# Nanobody substitutions against a Borreliaceae DUF1893 protein

The target is a DUF1893 domain-containing protein from Borreliaceae.

Target sequence: MISGLNPTLRLFKDHKILYSNMERGLKPLLEVDNFINKYIQNKEGLEIYDKVVGKAAAVIIYNIGLQNVQAGVVSQPAKDFLESRGIKVAYKKLVEKINDRAESLIESLENPEEVYKYMIKRGIIVNNL

Starting nanobody, numbered sequentially along the chain: QVQLQESGGGLVQPGGSLRLSCAASGFTVGDSVLSWVRQAPGEGREWVSYIFGDEGYTYYADSVKGRFTIARDNVKNTLYLLMDSLKSDDTAVYYCAREVLRGKKTIVTESNYVWGQGTQVTVSS

The predicted pose of the binder on its target:
């Protein structure tokens, strides 16, 4: 019996599903970045689905270089950040904030470099550079 | 045993409408990533639409956006494709497909699907 069938993140290219992940948190975004770097030669036509998009997720999506995002839930700061960078965002639900302590702290930061530094400092992501 | 049975295909004039159904057994439609995939004569398979997640996230190929609607009915355990404004280019066998994940993260290929038998849609002027 297969369980946990609803994904938290999916990657599409030209309407074809390429990658699916059911893990929680920001890990699926980091793993899809690795997948894209290894297997995708042209990012044109890429679209990502992410179940919950807060500002931390939005910054990672931006750094991956994606132009099209579908969200289950997106926060207002995440939507504003993505759209200000020319990234198209569609969503089922828009909320003022994600109910997550780390996300609340990140929402006040405007600079993507500051957000990334904070995430590295707190061990949320790993510095590969 | 997981089974998918499509129905509702047929002959229709351009501009017409059809509703395809996919009766599911052996799993719950709300707990799965479900797709409609079509194959025209002499062509490869084209993923037309997906639906998944509690919120019912939907995805559509550009060729069908605004004309087709995917929906599911958890009570009848059935997936639907509502097709409007049909064109001759929509002529194909339409398959219902269930994505089968082998773990928490999967590189998805055509081998990751359980397929129905297909239903023929013919749009003829």
């Amino acid at each position: 019996m297969i369980s946990g069938l609803n994904p938290t993140l999916r990657l599409f290219k030209d309407h074809k599903i390429l990658y699916s992940n059911m893990e929680r948190g920001l890990k699926p975004l980091l793993e899809v970045d690795n997948f894209i770097n290894k297997y995708i030669q042209n990012k044109e036509g890429l679209e990502i689905y992410d179940k919950v998009v807060g500002k931390a997720a939005a910054v990672i999506i931006y750094n991956i270089g994606l132009q099209n995002v579908q969200a289950g839930v997106v926060s207002q700061p995440a939507k504003d950040f993505l759209e200000s960078r020319g990234i198209k965002v569609a969503y089922k639900k828009l909320v003022e904030k994600i109910n997550d302590r780390a996300e609340s702290l990140i929402e006040s930061l405007e600079n993507p470099e500051e957000v990334y530094k904070y995430m590295i400092k707190r061990g949320i992501i790993v510095n590969n550079l | 045993q997981v089974q998918l049975q499509e129905s509702g295909g047929g002959l229709v004039q351009p501009g017409g409408s059809l509703r395809l159904s996919c009766a599911a057994s052996g799993f719950t439609v709300g707990d799965s990533v479900l797709s409609w995939v079509r194959q025209a004569p002499g062509e490869g398979r084209e993923w037309v639409s997906y639906i998944f997640g509690d919120e019912g996230y939907t995805y559509y190929a550009d060729s069908v956006k605004g004309r087709f609607t995917i929906a599911r009915d958890n009570v009848k355990n059935t997936l639907y494709l509502l097709m409007d404004s049909l064109k001759s280019d929509d002529t194909a066998v339409y398959y219902c497909a269930r994505e089968v994940l082998r773990g928490k993260k999967t590189i998805v290929t055509e081998s990751n699907y359980v397929w129905g038998q297909g239903t023929q849609v013919t749009v003829s002027s």

All structures and binding changes described here come from computational prediction, and none is a laboratory measurement.

## 1. D54L + E99R

Binder D54, in CDR2, grazes target N6, while E99, in CDR3, forms a salt bridge with target R10. The candidate is far less likely to bind, by the model, and the starting design remains the parent sequence. No reliable pose emerges. Placing an arginine opposite R10 plausibly turns attraction into repulsion, although D54L may contribute.

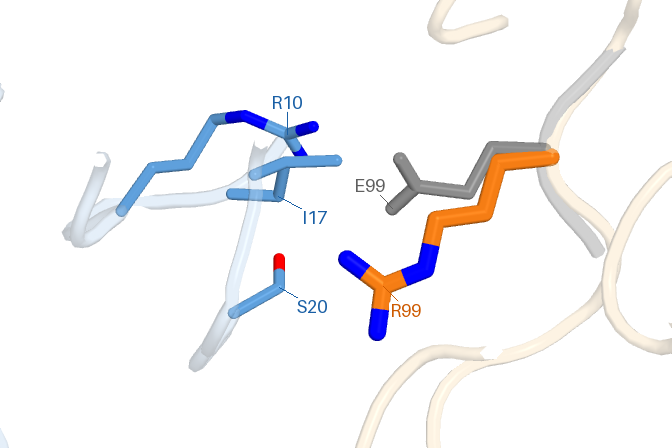
E99R near target R10, I17 and S20, with the variant overlaid on the earlier pose (old side chain gray, new orange, target blue). The close-ups each come from a single predicted structure, whose polar contacts are dashed; some don't hold up in repeat predictions, and the text doesn't count them.

## 2. T106V + I107F

In CDR3, T106 pairs backbone to backbone with target S20, and I107 rests against the target's helical F35 and Y39. Computed binding is essentially unchanged, so neither substitution is kept. V106 preserves the backbone bond, which needs no particular side chain, and F107 retains the contact with F35 but not Y39.

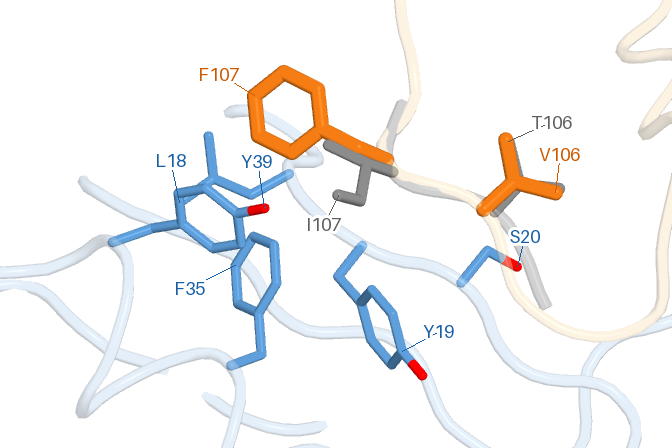
T106V + I107F with target L18, Y19, S20, F35 and Y39.

## 3. G53H + R102T

The backbone of G53, in CDR2, hydrogen-bonds to target N6, and R102, in CDR3, has no lasting contact. The pair is predicted to be advantageous and is carried into the parent sequence.

H53 keeps that bond, lies against target G4, L5 and N6, and hydrogen-bonds to the G4 and L5 backbone. T102 only brushes target M1. Filling space that glycine leaves empty is the likelier source of the gain, though the two effects are not separated.

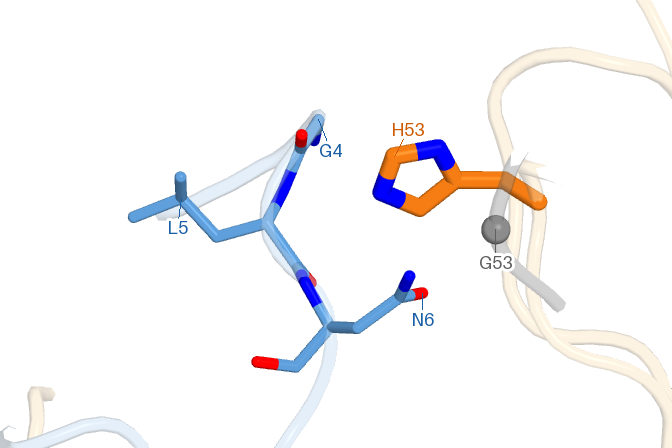
G53H beside target G4, L5 and N6, with the old binder overlaid on the new pose.

## 4. Y50W + G103F

Y50, in CDR2, sits against target R10, F12 and I17, while G103, in CDR3, lightly touches target I2 and M22. Computed binding goes down, and the parent sequence stands.

W50 keeps F12 and I17 and bonds to the target's H15 backbone, while F103 merely grazes M22. Binder W47 loses its contacts with H15 and I17, and H53 its backbone bond to target N6, suggesting that the added bulk shifts other residues.

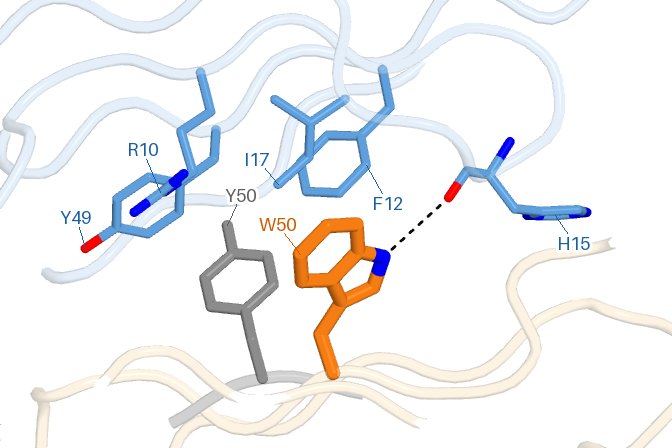
Y50W among target R10, F12, H15, I17 and Y49.

## 5. Y57F + E110D

Y57, in CDR2, leans on target Y49 and hydrogen-bonds to Q70. E110, in CDR3, has no consistent partner. This candidate is more likely to bind, by the model, and becomes the parent sequence.

F57 lies against both Y49 and Q70, so the tyrosine hydroxyl appears dispensable. D110 gains a salt bridge with target K16, perhaps because the shorter side chain positions its charge better. Either change could supply the benefit.

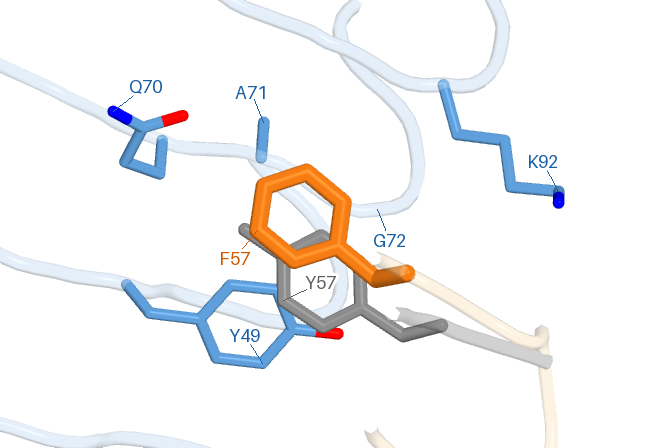
Y57F with target Y49, Q70, A71, G72 and K92.

## 6. D31T + V33H

Both CDR1 residues make only glancing contact, D31 with target G4 and V33 with target N6 and R10. The substitutions are predicted to destabilize the complex greatly and are dropped.

T31 forms a backbone bond with G4, while H33 bonds to the target's L5 backbone and contacts L5 and P7. These added contacts do not explain the loss. Histidine may be too large here, or the aspartate may matter indirectly.

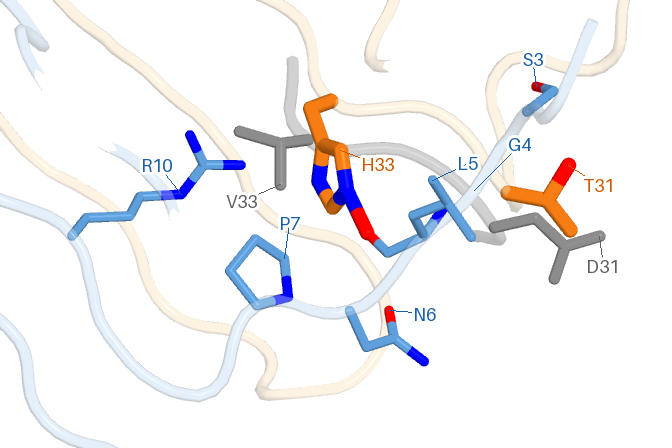
D31T + V33H near target S3, G4, L5, N6, P7 and R10.

## 7. V33I + D110S

Binder V33 skims target N6 and R10, and D110 holds the salt bridge to target K16. The candidate is inferior by the score and is set aside. I33 reaches target P7, but S110 has no steady partner. Losing the charge pair is a reasonable explanation, though a larger residue at position 33 may also carry a cost.

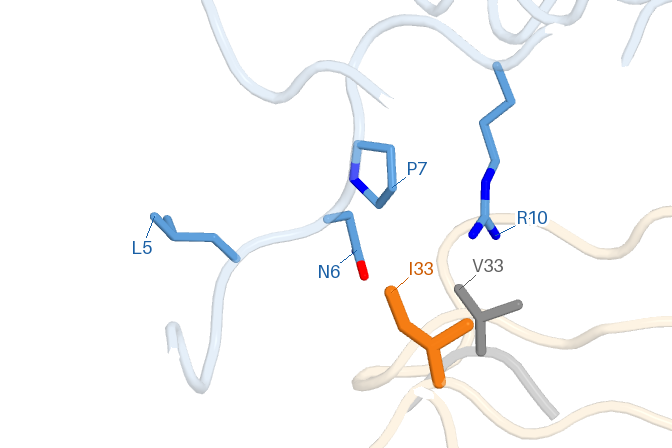
V33I near target L5, N6, P7 and R10.

## 8. L101E + V108W

In CDR3, L101 contacts target P7, while V108 lies along the target strand at I17, L18 and Y19, pairing with the L18 backbone. Computed binding goes down sharply, leaving the parent sequence in place.

The binder cannot be placed with confidence. Tryptophan may be too bulky to allow the strand pairing, and glutamate may bring an unfavorable charge to a nonpolar contact.

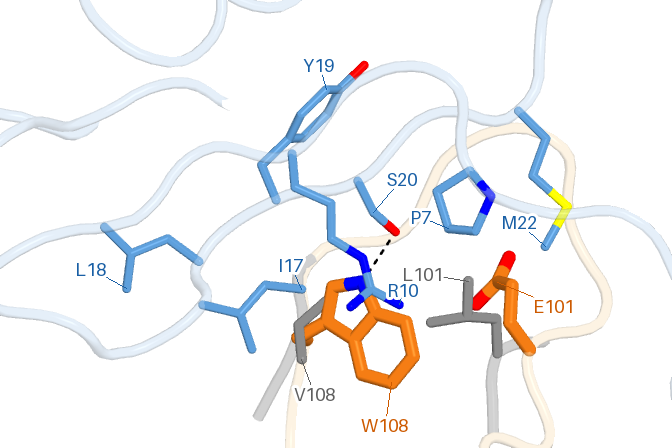
L101E + V108W with target P7, R10, I17, L18, Y19, S20 and M22.

## 9. D31L + Y59H

Binder D31 grazes target G4. Y59, in CDR2, nestles among target F12, H15, E47 and Q70, hydrogen-bonding to H15 and E47. The pair is predicted to be severely damaging and is not retained.

L31 stays peripheral. H59 bonds to H15 and Q70 but packs only against F12, so the smaller ring probably fills this site poorly. However, D31 is also replaced in candidate 6, and its loss could contribute to both results.

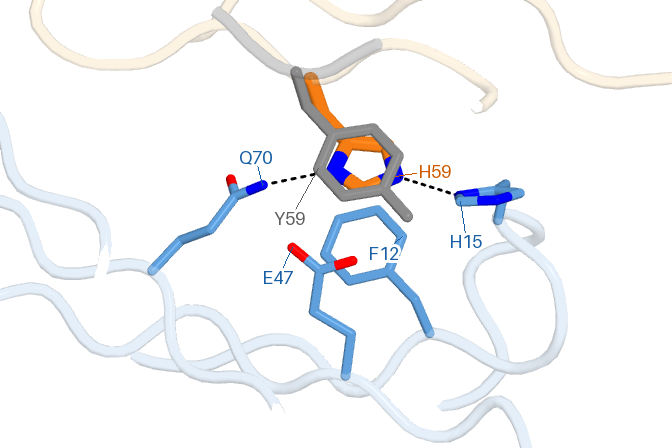
Y59H among target F12, H15, E47 and Q70.

## 10. E55D + T106S

Both binder residues hydrogen-bond through their backbones, E55 in CDR2 to target K92 and T106 in CDR3 to target S20. The substitutions are predicted to stabilize the complex, and both join the parent sequence.

The backbone bonds persist, and D55 adds a hydrogen bond to target Y49. That bond is a plausible source of the gain, although a contribution from serine cannot be excluded.

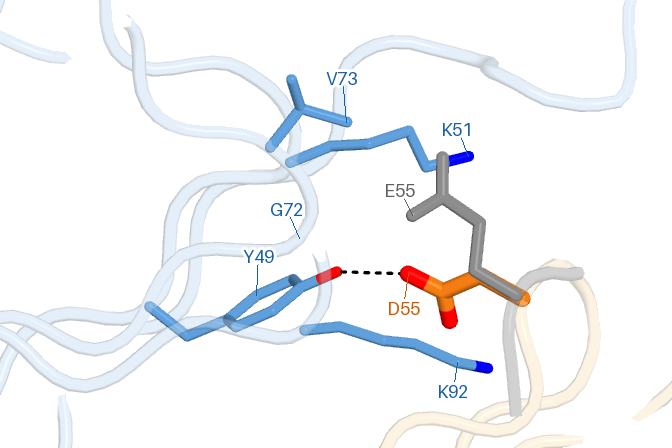
E55D with target Y49, K51, G72, V73 and K92.

## 11. V33T + S106V

Binder V33 just reaches target R10, and S106 pairs with the target's S20 backbone. The changes are predicted to be tolerated without benefit, so the parent sequence is unchanged. T33 hydrogen-bonds to R10, and V106 keeps the pairing. Threonine is close to valine in size, which fits the idea that position 33 has little spare room.

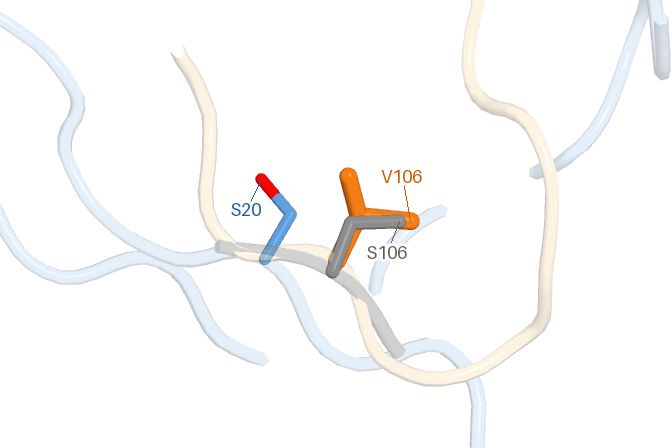
S106V beside target S20.

## 12. K105E + Y113N

In CDR3, K105 contacts target N21 and forms a salt bridge with the target's helical E31, while Y113 brushes target I17. The candidate is less likely to bind, by the model, and is discarded.

E105 touches and hydrogen-bonds to target Y19 but puts a negative charge near E31, and N113 makes no lasting contact. The salt bridges from binder D54 to target K51 and from binder E99 to target R10 also disappear. Charge reversal is the likelier cause.

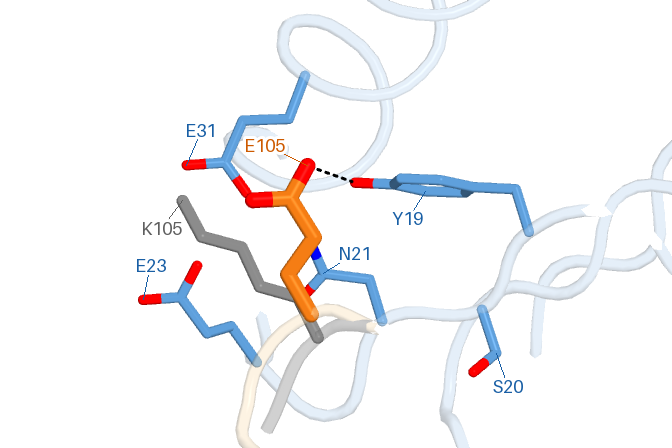
K105E with target Y19, S20, N21, E23 and E31.

## 13. D54N + V108I

Binder D54 forms a salt bridge with target K51, and V108 covers target I17, L18 and Y19. Computed binding holds about level, and neither substitution is adopted.

N54 gives up the bridge, while I108 keeps the strand contacts and extends to target S20. Either both changes matter little or their effects offset each other.

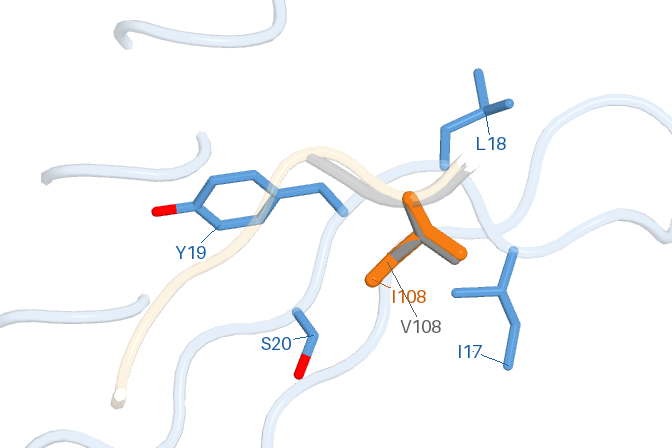
V108I along target I17, L18, Y19 and S20.

## 14. D54G + S106V

Binder D54 pairs its charge with target K51, and S106 bonds to the target's S20 backbone. The candidate is comparable by the score, and the parent sequence stays.

G54 has no steady contact, while V106 retains the backbone bond. The K51 bridge thus seems dispensable, which strengthens the suspicion that E99R drives the loss in candidate 1.

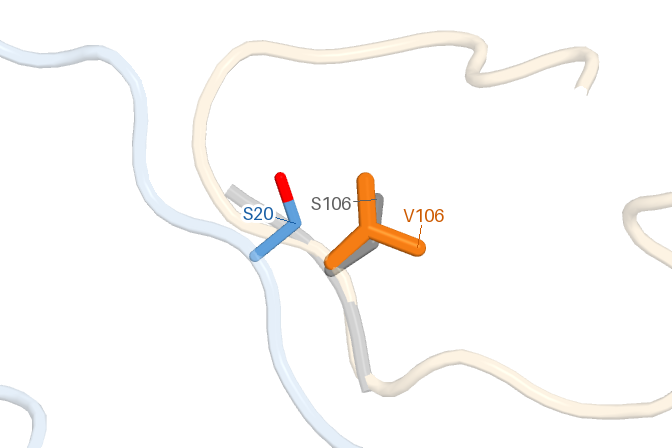
S106V opposite target S20.

## 15. S106V + N112H

In CDR3, S106 makes its backbone bond to target S20, and N112 has no regular target partner. This candidate is about as likely to bind as the parent sequence, by the model, and is not taken forward. V106 keeps the bond and H112 also finds no partner, consistent with neither side chain doing much at the interface.

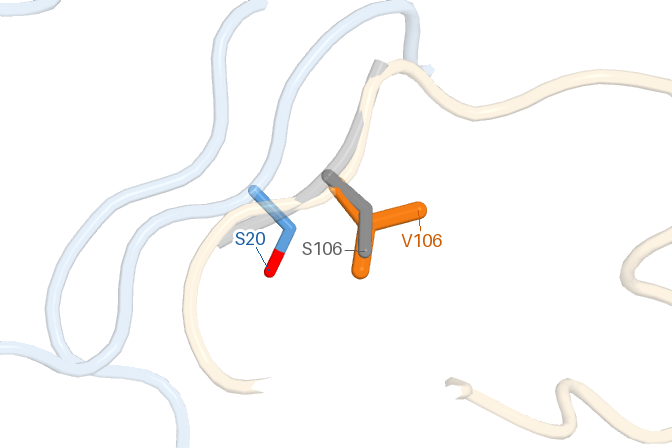
S106V next to target S20.

## 16. G56S + S106T

G56, in CDR2, lightly touches target K92, and binder S106 pairs with target S20. Computed binding goes down steeply, and the parent sequence is retained.

S56 gains a backbone bond to K92 and T106 keeps its pairing. Elsewhere, binder Y50 loses its bond to target I17, F52 its contact with R10, and D54 its bridge to K51. Since earlier parent sequences carry T106, suspicion falls on G56S: glycine may permit a loop shape that serine strains.

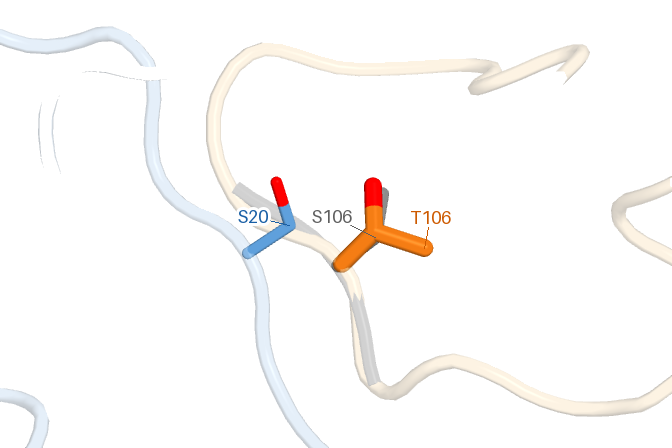
S106T beside target S20.

## What the predictions favor against this target

The best design overall is candidate 10, which carries G53H + E55D + Y57F + R102T + T106S + E110D. By the model, it is far more likely to bind than the starting nanobody.

Final sequence: QVQLQESGGGLVQPGGSLRLSCAASGFTVGDSVLSWVRQAPGEGREWVSYIFHDDGFTYYADSVKGRFTIARDNVKNTLYLLMDSLKSDDTAVYYCAREVLTGKKSIVTDSNYVWGQGTQVTVSS

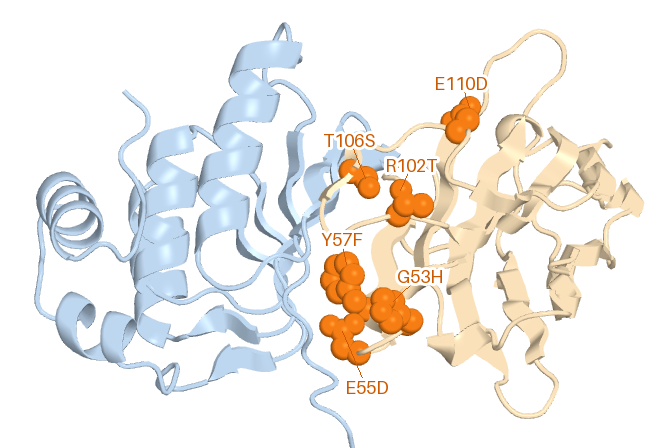
The whole final complex, with the target pale blue, the binder pale orange and side chains that differ from the start as orange spheres.

The predictions favor a CDR3 that runs alongside a target strand, with the backbones of binder residues 104, 106 and 108 bonded to target M22, S20 and L18. Position 106 accepts serine or valine, 108 suits valine or isoleucine, and a hydrophobic residue at 107 meets target F35. Complementary charges flank this stretch: binder E99 with target R10, K105 with E31, and D110 with K16.

In CDR2, the favored surface is aromatic. Binder Y50, F52, F57 and Y59 cover the target patch around F12, I17 and Y49, with hydrogen bonds from Y59 and from the short acid D55. Histidine at 53 belongs to a favorable pair, although its early contacts are not prominent in the final interface. Position 54 tolerates asparagine or glycine.

The predictions argue against reversing the charges at binder positions 99 and 105, placing tryptophan at 50 or 108, enlarging residue 33, or replacing D31, G56 or Y59. Each caution is an inference from paired substitutions, so the accompanying change may share responsibility.